Client: Which surface of the target does the binder cover? The target is a BACON domain-containing protein from a marine sediment metagenome, and the binder is a nanobody.

Target sequence: MATESQPPFIDEKTSTTVGTPVALTAREIVCSSVTIKAKKANTNPVFVEDTSQVGTNFPLDGAETVTIPINDPRKILIDVTTSGEGVDWIAV

Starting nanobody: EVQLVESGGGQVETGGSLRLSCQASGSISFFNRLAWFRQRPGKEREFVATIDTAGGSTTYGSSVKGRFTISRDNAKSTVYLQMNSLKPEDTAVYYCYAARGLVYSWGQGTQVTVSS

Here is the predicted structure of the unmutated complex.
Amino acid sequence: MATESQPPFIDEKTSTTVGTPVALTAREIVCSSVTIKAKKANTNPVFVEDTSQVGTNFPLDGAETVTIPINDPRKILIDVTTSGEGVDWIAV
Amino acid sequence: EVQLVESGGGQVETGGSLRLSCQASGSISFFNRLAWFRQRPGKEREFVATIDTAGGSTTYGSSVKGRFTISRDNAKSTVYLQMNSLKPEDTAVYYCYAARGLVYSWGQGTQVTVSS
């Protein structure tokens, strides 16, 4: 049975490798949008890239959010600027 | 593969200034993020500054904000870091970084030493 997101899929992503972009998830999730929130405790920005759109990469300071209309969270990359920091995210 | 080569490092007294340059072997317009990082002795590599290649938007690490300025010259395929009001804690190897998607490159680093 393909997993339907009821409720929405909720997870986090952190990285210890500064300057190495990593996918938000390796999971195949059917969704219509992804909301990403930089963890409130982050001390430096986390960069978020939507690889489905050319040239789309932007910083999130702690607690900032973005919602990306996208059907595959695997196409979103994050790049932390302090080891161990990251985001919380929800796909709906 | 784009190669990044830093230059302009050296020794400077507290309160002084240095300007670092990062020369890319290809067009920096390809990347959507250009950045400087540094690694202080005994510490992990830490974020210093970033500039996007489209709109010139800049972001700085809290420890350097107000003192450092990142800039770029697309025609010369070069990224700069102007470092003012230098402190001993700015002593580090400074690395240039460029990324777009999963394509990213690091420079070899240039040493900056700020004496008391």

Consultant: It covers a patch of strands and loops. The target's strands contribute Phe47, Glu49, Leu77 and Asp79, mixing hydrophobic and acidic side chains, while its loops contribute Val18 to Pro21, Pro45, Gly55, Asn57 and Thr81. Residues are numbered sequentially along each chain, without an antibody numbering scheme. All structures and binding outcomes here are computational estimates, and none has been measured.

Client: What does F30Y do to the starting design?

Consultant: The binder's Phe30, in CDR1, has no lasting contact with the target, and the mutation is predicted to be neutral. Tyr30 makes none either, so its hydroxyl probably finds no partner. The binder's Asn32 loses a hydrogen bond to the target's Asn57, at no evident cost. The starting design remains the running best.

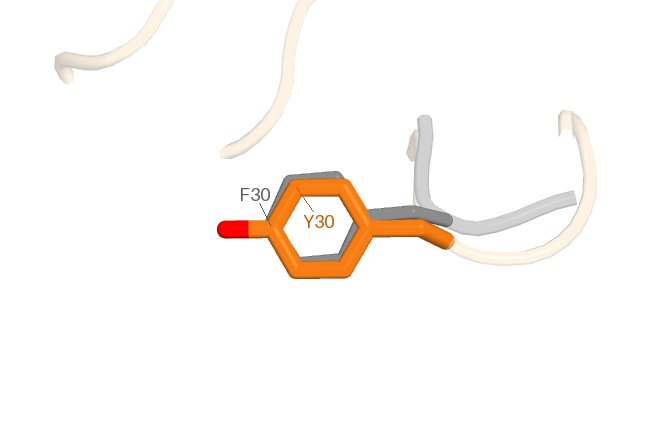
F30Y, with no target residue near enough to draw; close-ups show old side chains in gray, new ones in orange and target residues in blue. The close-ups each come from a single predicted structure, whose polar contacts are dashed; the text goes by what most predictions agree on, which may be fewer bonds.

Client: What about Y97N+Y104D?

Consultant: Both are CDR3 tyrosines. Tyr97 rests against the target's Gly19 and hydrogen-bonds to its backbone and to Asp79, while Tyr104 lies on the target's Thr20 and Pro21. Predicted binding is greatly reduced, and no reliable pose emerges. Replacing both rings with short polar groups probably strips the packing from this loop, though the blame cannot be divided between them.

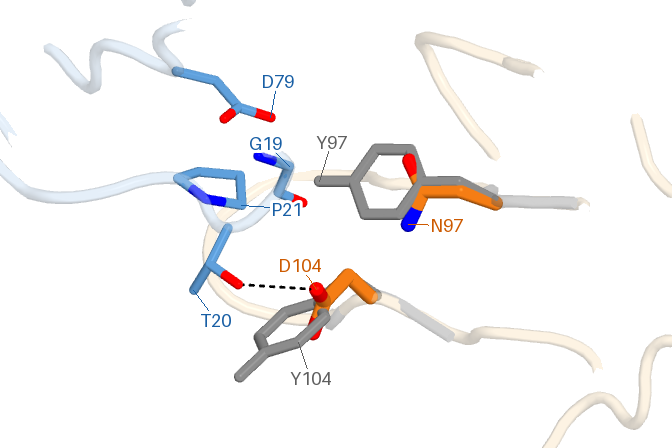
Y97N+Y104D beside the target's Gly19, Thr20, Pro21 and Asp79.

Client: And R100P?

Consultant: Arg100, in CDR3, only grazes the target's Glu49 and Val54. The mutant is strongly disfavored by the calculation and has no dependable placement. Such slight contacts hardly explain that. Proline may distort the loop, or a positive charge may be useful near the acidic Glu49.

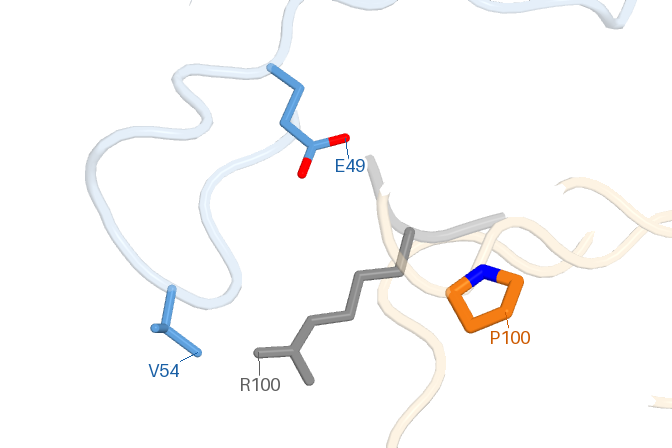
R100P, laid onto the earlier design's pose, near the target's Glu49 and Val54.

Client: How does D52S fare?

Consultant: Asp52, in CDR2, has no consistent target contact. The mutant outperforms the starting design in silico and becomes the running best. Ser52 also stays clear of the target, but the binder's Arg33 gains a salt bridge to the target's Glu49, while the Asn32 hydrogen bond to the target's Asn57 disappears. Removing a negative charge may free Arg33 or ease the approach to an acidic surface.

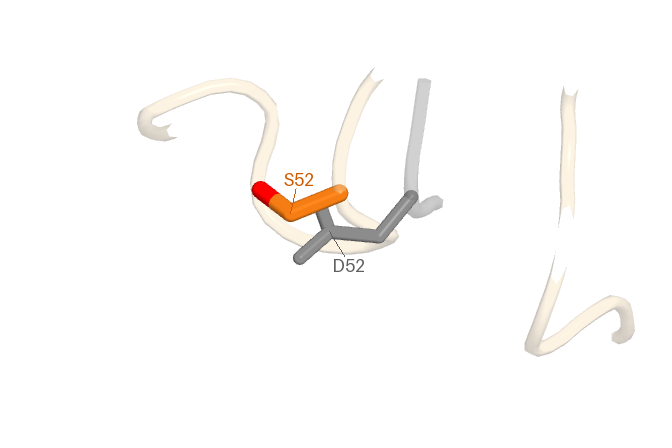
D52S, with no target residue near enough to draw.

Client: With Ser52 in place, what does G101L do?

Consultant: Gly101, in CDR3, hydrogen-bonds through its backbone to the target's Glu49. Predicted binding is essentially unchanged, so the running best stays. Leu101 retains that bond and adds packing against the target's Glu49 and Thr51. There seems to be room for a side chain, but little reward for a purely hydrophobic one among these polar neighbors.

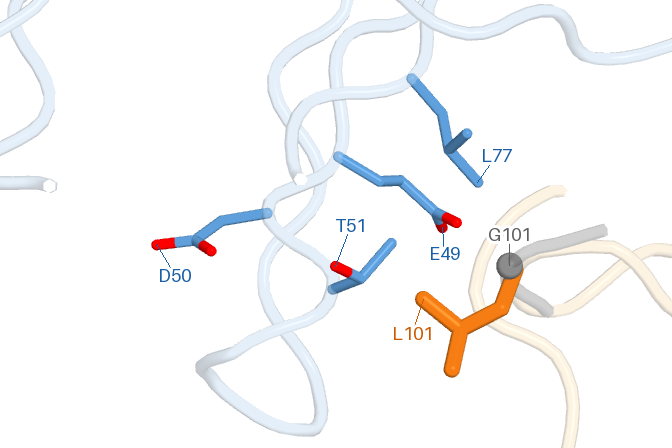
G101L with the target's Glu49, Asp50, Thr51 and Leu77.

Client: What happens with R100G?

Consultant: The binder's Arg100 still just brushes the target's Glu49 and Val54. This mutant is a far poorer predicted binder, with no trustworthy pose. Since flexible glycine fares as badly as rigid proline, I suspect the long, positive side chain itself matters, through electrostatics or support of the loop.

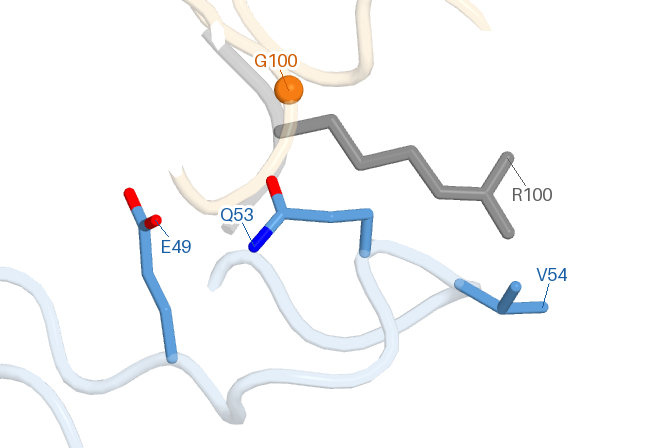
R100G near the target's Glu49, Gln53 and Val54.

Client: And N32L+Y104N?

Consultant: Asn32, in CDR1, hydrogen-bonds to the target's Glu49 and sits against Glu49 and Gly55. The binder's Tyr104 covers the target's Thr20 and Pro21. The pair underperforms the running best in silico. Leu32 keeps the packing but cannot make the hydrogen bond, and Asn104 trades ring packing for a bond to the target's Gly19 backbone. The binder's Arg33 also slips off the target's Asn57. Either mutation could be responsible.

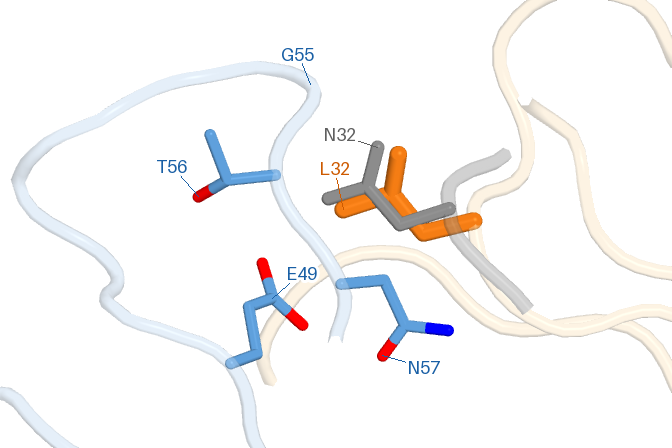
The N32L site with the target's Glu49, Gly55, Thr56 and Asn57.

Client: What about N32D alone?

Consultant: It replaces the same amide that bonds to the target's Glu49, and is predicted to be strongly deleterious. Asp32 puts a negative charge beside Glu49, and the binder's Arg33 loses its salt bridge to that residue. The binder's framework Phe47 also shifts from the target's Asn44 onto the target's own Phe47. Asparagine and aspartate are nearly the same shape, so repulsion in place of a hydrogen bond is the likely cause.

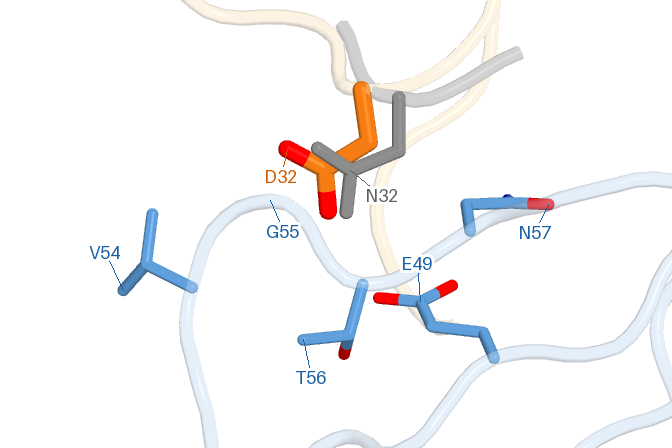
N32D with the target's Glu49, Val54, Gly55 and Asn57.

Client: How does R33V do?

Consultant: Arg33, in CDR1, forms salt bridges with the target's Glu49 and Asp79 and leans on its Phe47, Asn57 and Asp79. The calculation heavily disfavors the mutant and cannot settle on a pose. Valine is short and uncharged, so it presumably leaves both acids without their partner.

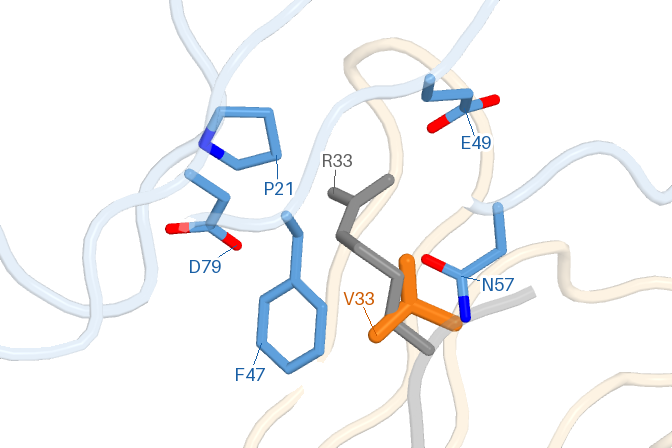
R33V with the target's Phe47, Glu49, Asn57 and Asp79.

Client: What does Y97H do?

Consultant: The binder's Tyr97 links the target's Gly19 backbone with Asp79. Predicted binding is sharply reduced. His97 keeps the packing and hydrogen bond at Gly19 but loses the bond to Asp79, probably because it is too short. Elsewhere, the binder's Leu102 leaves the target's Pro21, and the framework Phe47 shifts as it does with N32D. An aromatic ring alone appears insufficient.

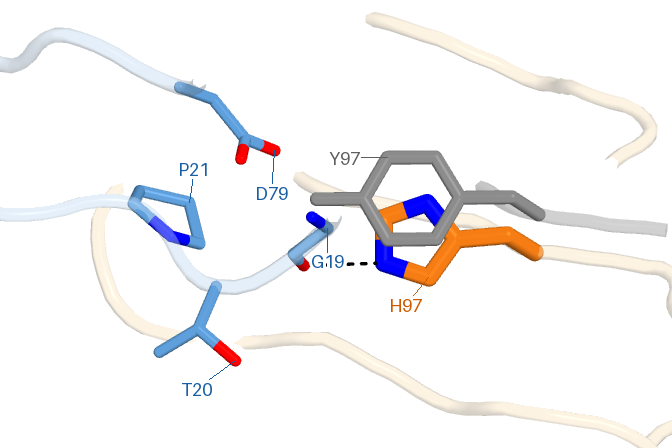
Y97H with the target's Gly19, Thr20, Pro21 and Asp79.

Client: And L102Q?

Consultant: Leu102, in CDR3, nestles against the target's Pro21 and Leu77. The mutant is a poorer predicted binder than the running best. Gln102 holds on to Leu77 but loses Pro21, and the binder's Arg33 no longer presses against the target's Asp79. A flexible amide is probably a poor cover for this hydrophobic spot.

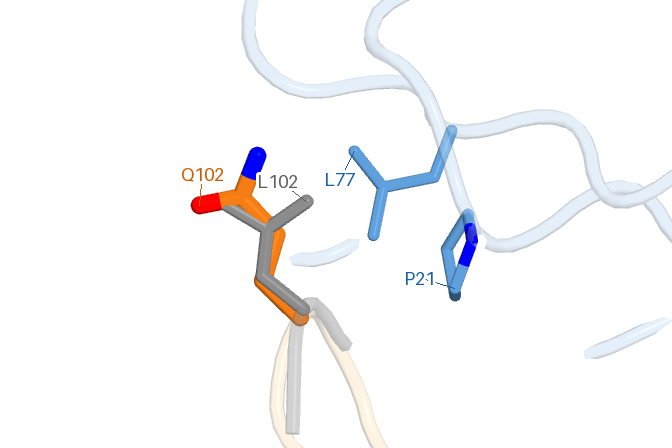
L102Q with the target's Pro21 and Leu77.

Client: What about R33L?

Consultant: This replaces the binder arginine that bridges the target's Glu49 and Asp79 and lies on its Phe47. The mutant underperforms badly in silico, leaving no credible pose. Leucine offers more hydrocarbon than valine, but that apparently cannot substitute for a positive charge between the acids.

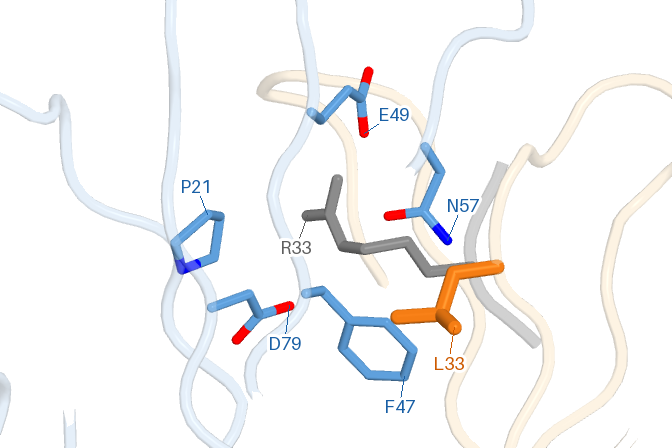
R33L, laid onto the earlier design's pose, with the target's Phe47, Glu49, Asn57 and Asp79.

Client: How does R100K+G101Q fare?

Consultant: In CDR3, Arg100 skims the target's Glu49 and Val54, and the Gly101 backbone bonds to Glu49. The pair is predicted to be beneficial and joins Ser52 in the running best. Lys100 keeps the charge and the same faint contacts. Gln101 preserves the backbone bond, rests on the target's Thr51 and hydrogen-bonds to the Thr51 backbone. That bond, which a leucine side chain cannot make, is a plausible reason, but neither mutation is tested alone.

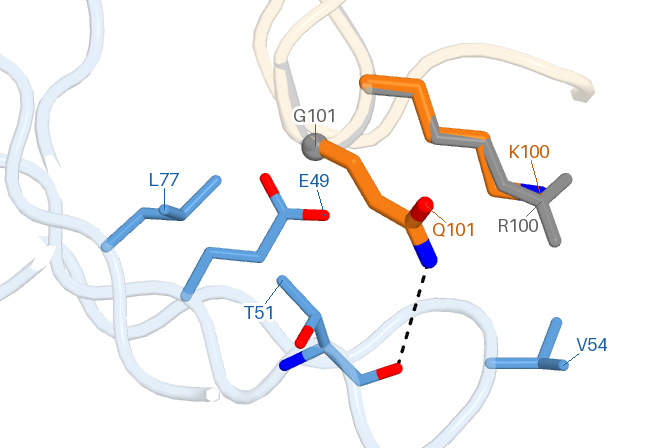
R100K+G101Q with the target's Glu49, Thr51, Val54 and Leu77.

Client: On that background, what does Y97T do?

Consultant: The binder's Tyr97 still spans the target's Gly19 and Asp79. Predicted binding is much reduced, and the complex has no reliable arrangement. Threonine has a hydroxyl too, but probably holds it too near the backbone to cross that distance. As with histidine, reach seems to be missing.

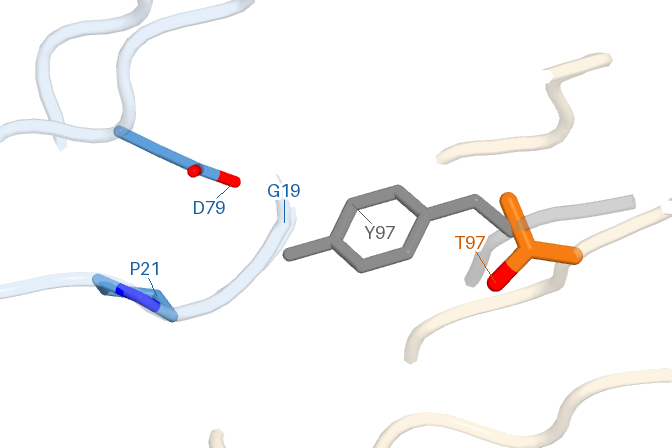
Y97T with the target's Gly19, Pro21 and Asp79.

Client: And K100N+L102F?

Consultant: The binder's Lys100 lightly touches the target's Glu49 and Val54, and Leu102 sits on the target's Pro21 and Leu77. This pair is strongly disfavored by the calculation, with no convincing pose. Losing the long, positive side chain at position 100 would fit the proline and glycine results, but the effect of Phe102 cannot be separated out.

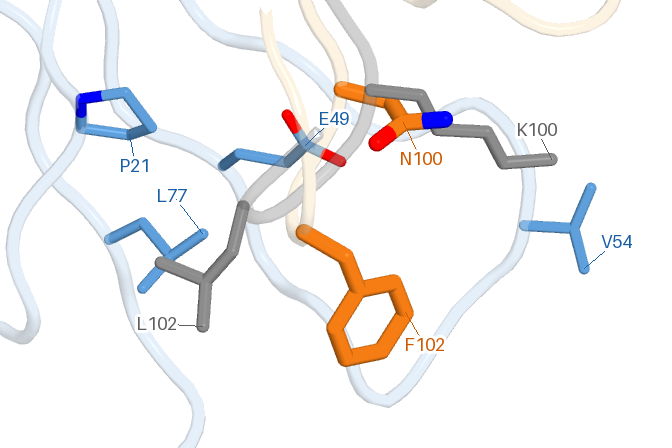
K100N+L102F, laid onto the earlier design's pose, with the target's Pro21, Glu49, Val54 and Leu77.

Client: What happens with R33Y?

Consultant: The binder's Arg33 still pairs with the target's Glu49 and Asp79, alongside Phe47 and Asn57. The mutation is predicted to be severely deleterious, and no dependable pose is found. Tyrosine offers length and a hydrogen-bond donor but no charge, which again suggests that the salt bridges are what count.

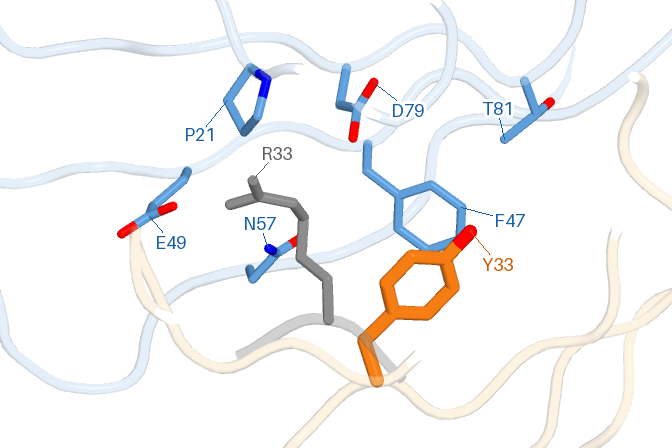
R33Y with the target's Phe47, Glu49, Asn57 and Asp79.

Client: What about L102Y?

Consultant: The binder's Leu102 contacts the target's Pro21 and Leu77. Predicted binding is improved, and this mutant becomes the running best. Tyr102 keeps both contacts, extends to the target's Val22 and hydrogen-bonds to the backbone of Ala23. Its ring probably covers the hydrophobic spot more fully, while its hydroxyl finds a partner at the edge.

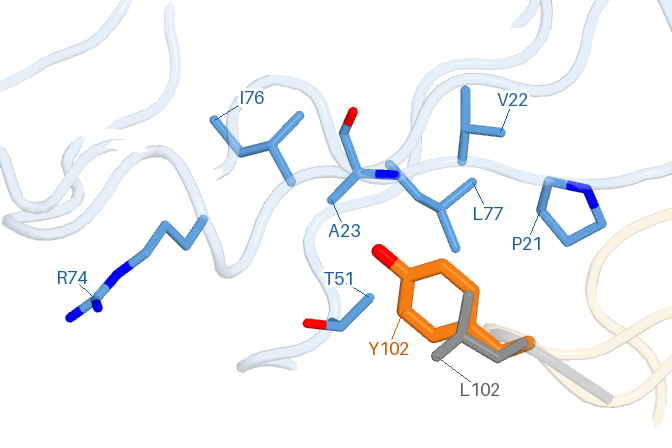
L102Y with the target's Pro21, Val22, Ala23 and Leu77.

Client: Which design is best overall?

Consultant: The one carrying D52S+R100K+G101Q+L102Y. It is a far better predicted binder than the starting design, and its interface is modelled with confidence.

Final nanobody: EVQLVESGGGQVETGGSLRLSCQASGSISFFNRLAWFRQRPGKEREFVATISTAGGSTTYGSSVKGRFTISRDNAKSTVYLQMNSLKPEDTAVYYCYAAKQYVYSWGQGTQVTVSS

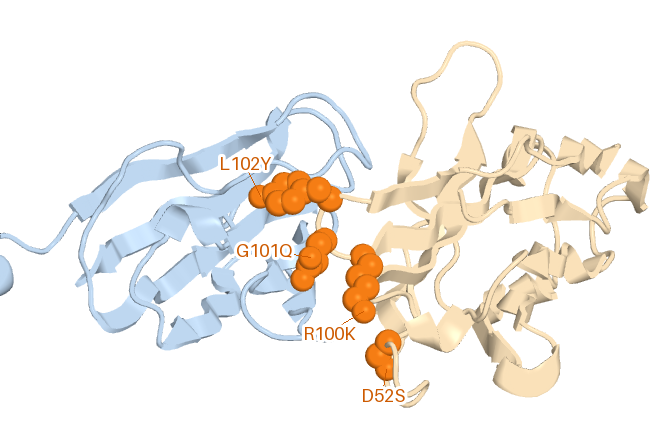
The whole final complex, with the target in pale blue, the binder in pale orange and side chains that differ from the start as orange spheres.

Client: So what does this target want from a binder?

Consultant: The predictions favor a positive charge facing the target's Glu49 and Asp79, supplied by the binder's Arg33, with the neutral amide of Asn32 alongside. They favor tyrosine at binder position 97, long enough to link the target's Gly19 and Asp79, and at 102, covering the target's Pro21, Val22 and Leu77 while bonding to the Ala23 backbone. Position 100 appears to need arginine or lysine despite its slight contacts.

With less certainty, because they are changed only in pairs, they favor Gln101 toward the target's Thr51 and keeping Tyr104 on its Thr20 and Pro21. The binder's Phe37, Phe47, Thr50 and Thr59 add packing around the target's Val18, Asn44, Pro45, Phe47 and Thr81, but their preferences are untested.

The predictions argue against aspartate at binder positions 32 and 52, uncharged residues at 33 and 100, shorter side chains at 97, and a flexible polar one such as glutamine at 102.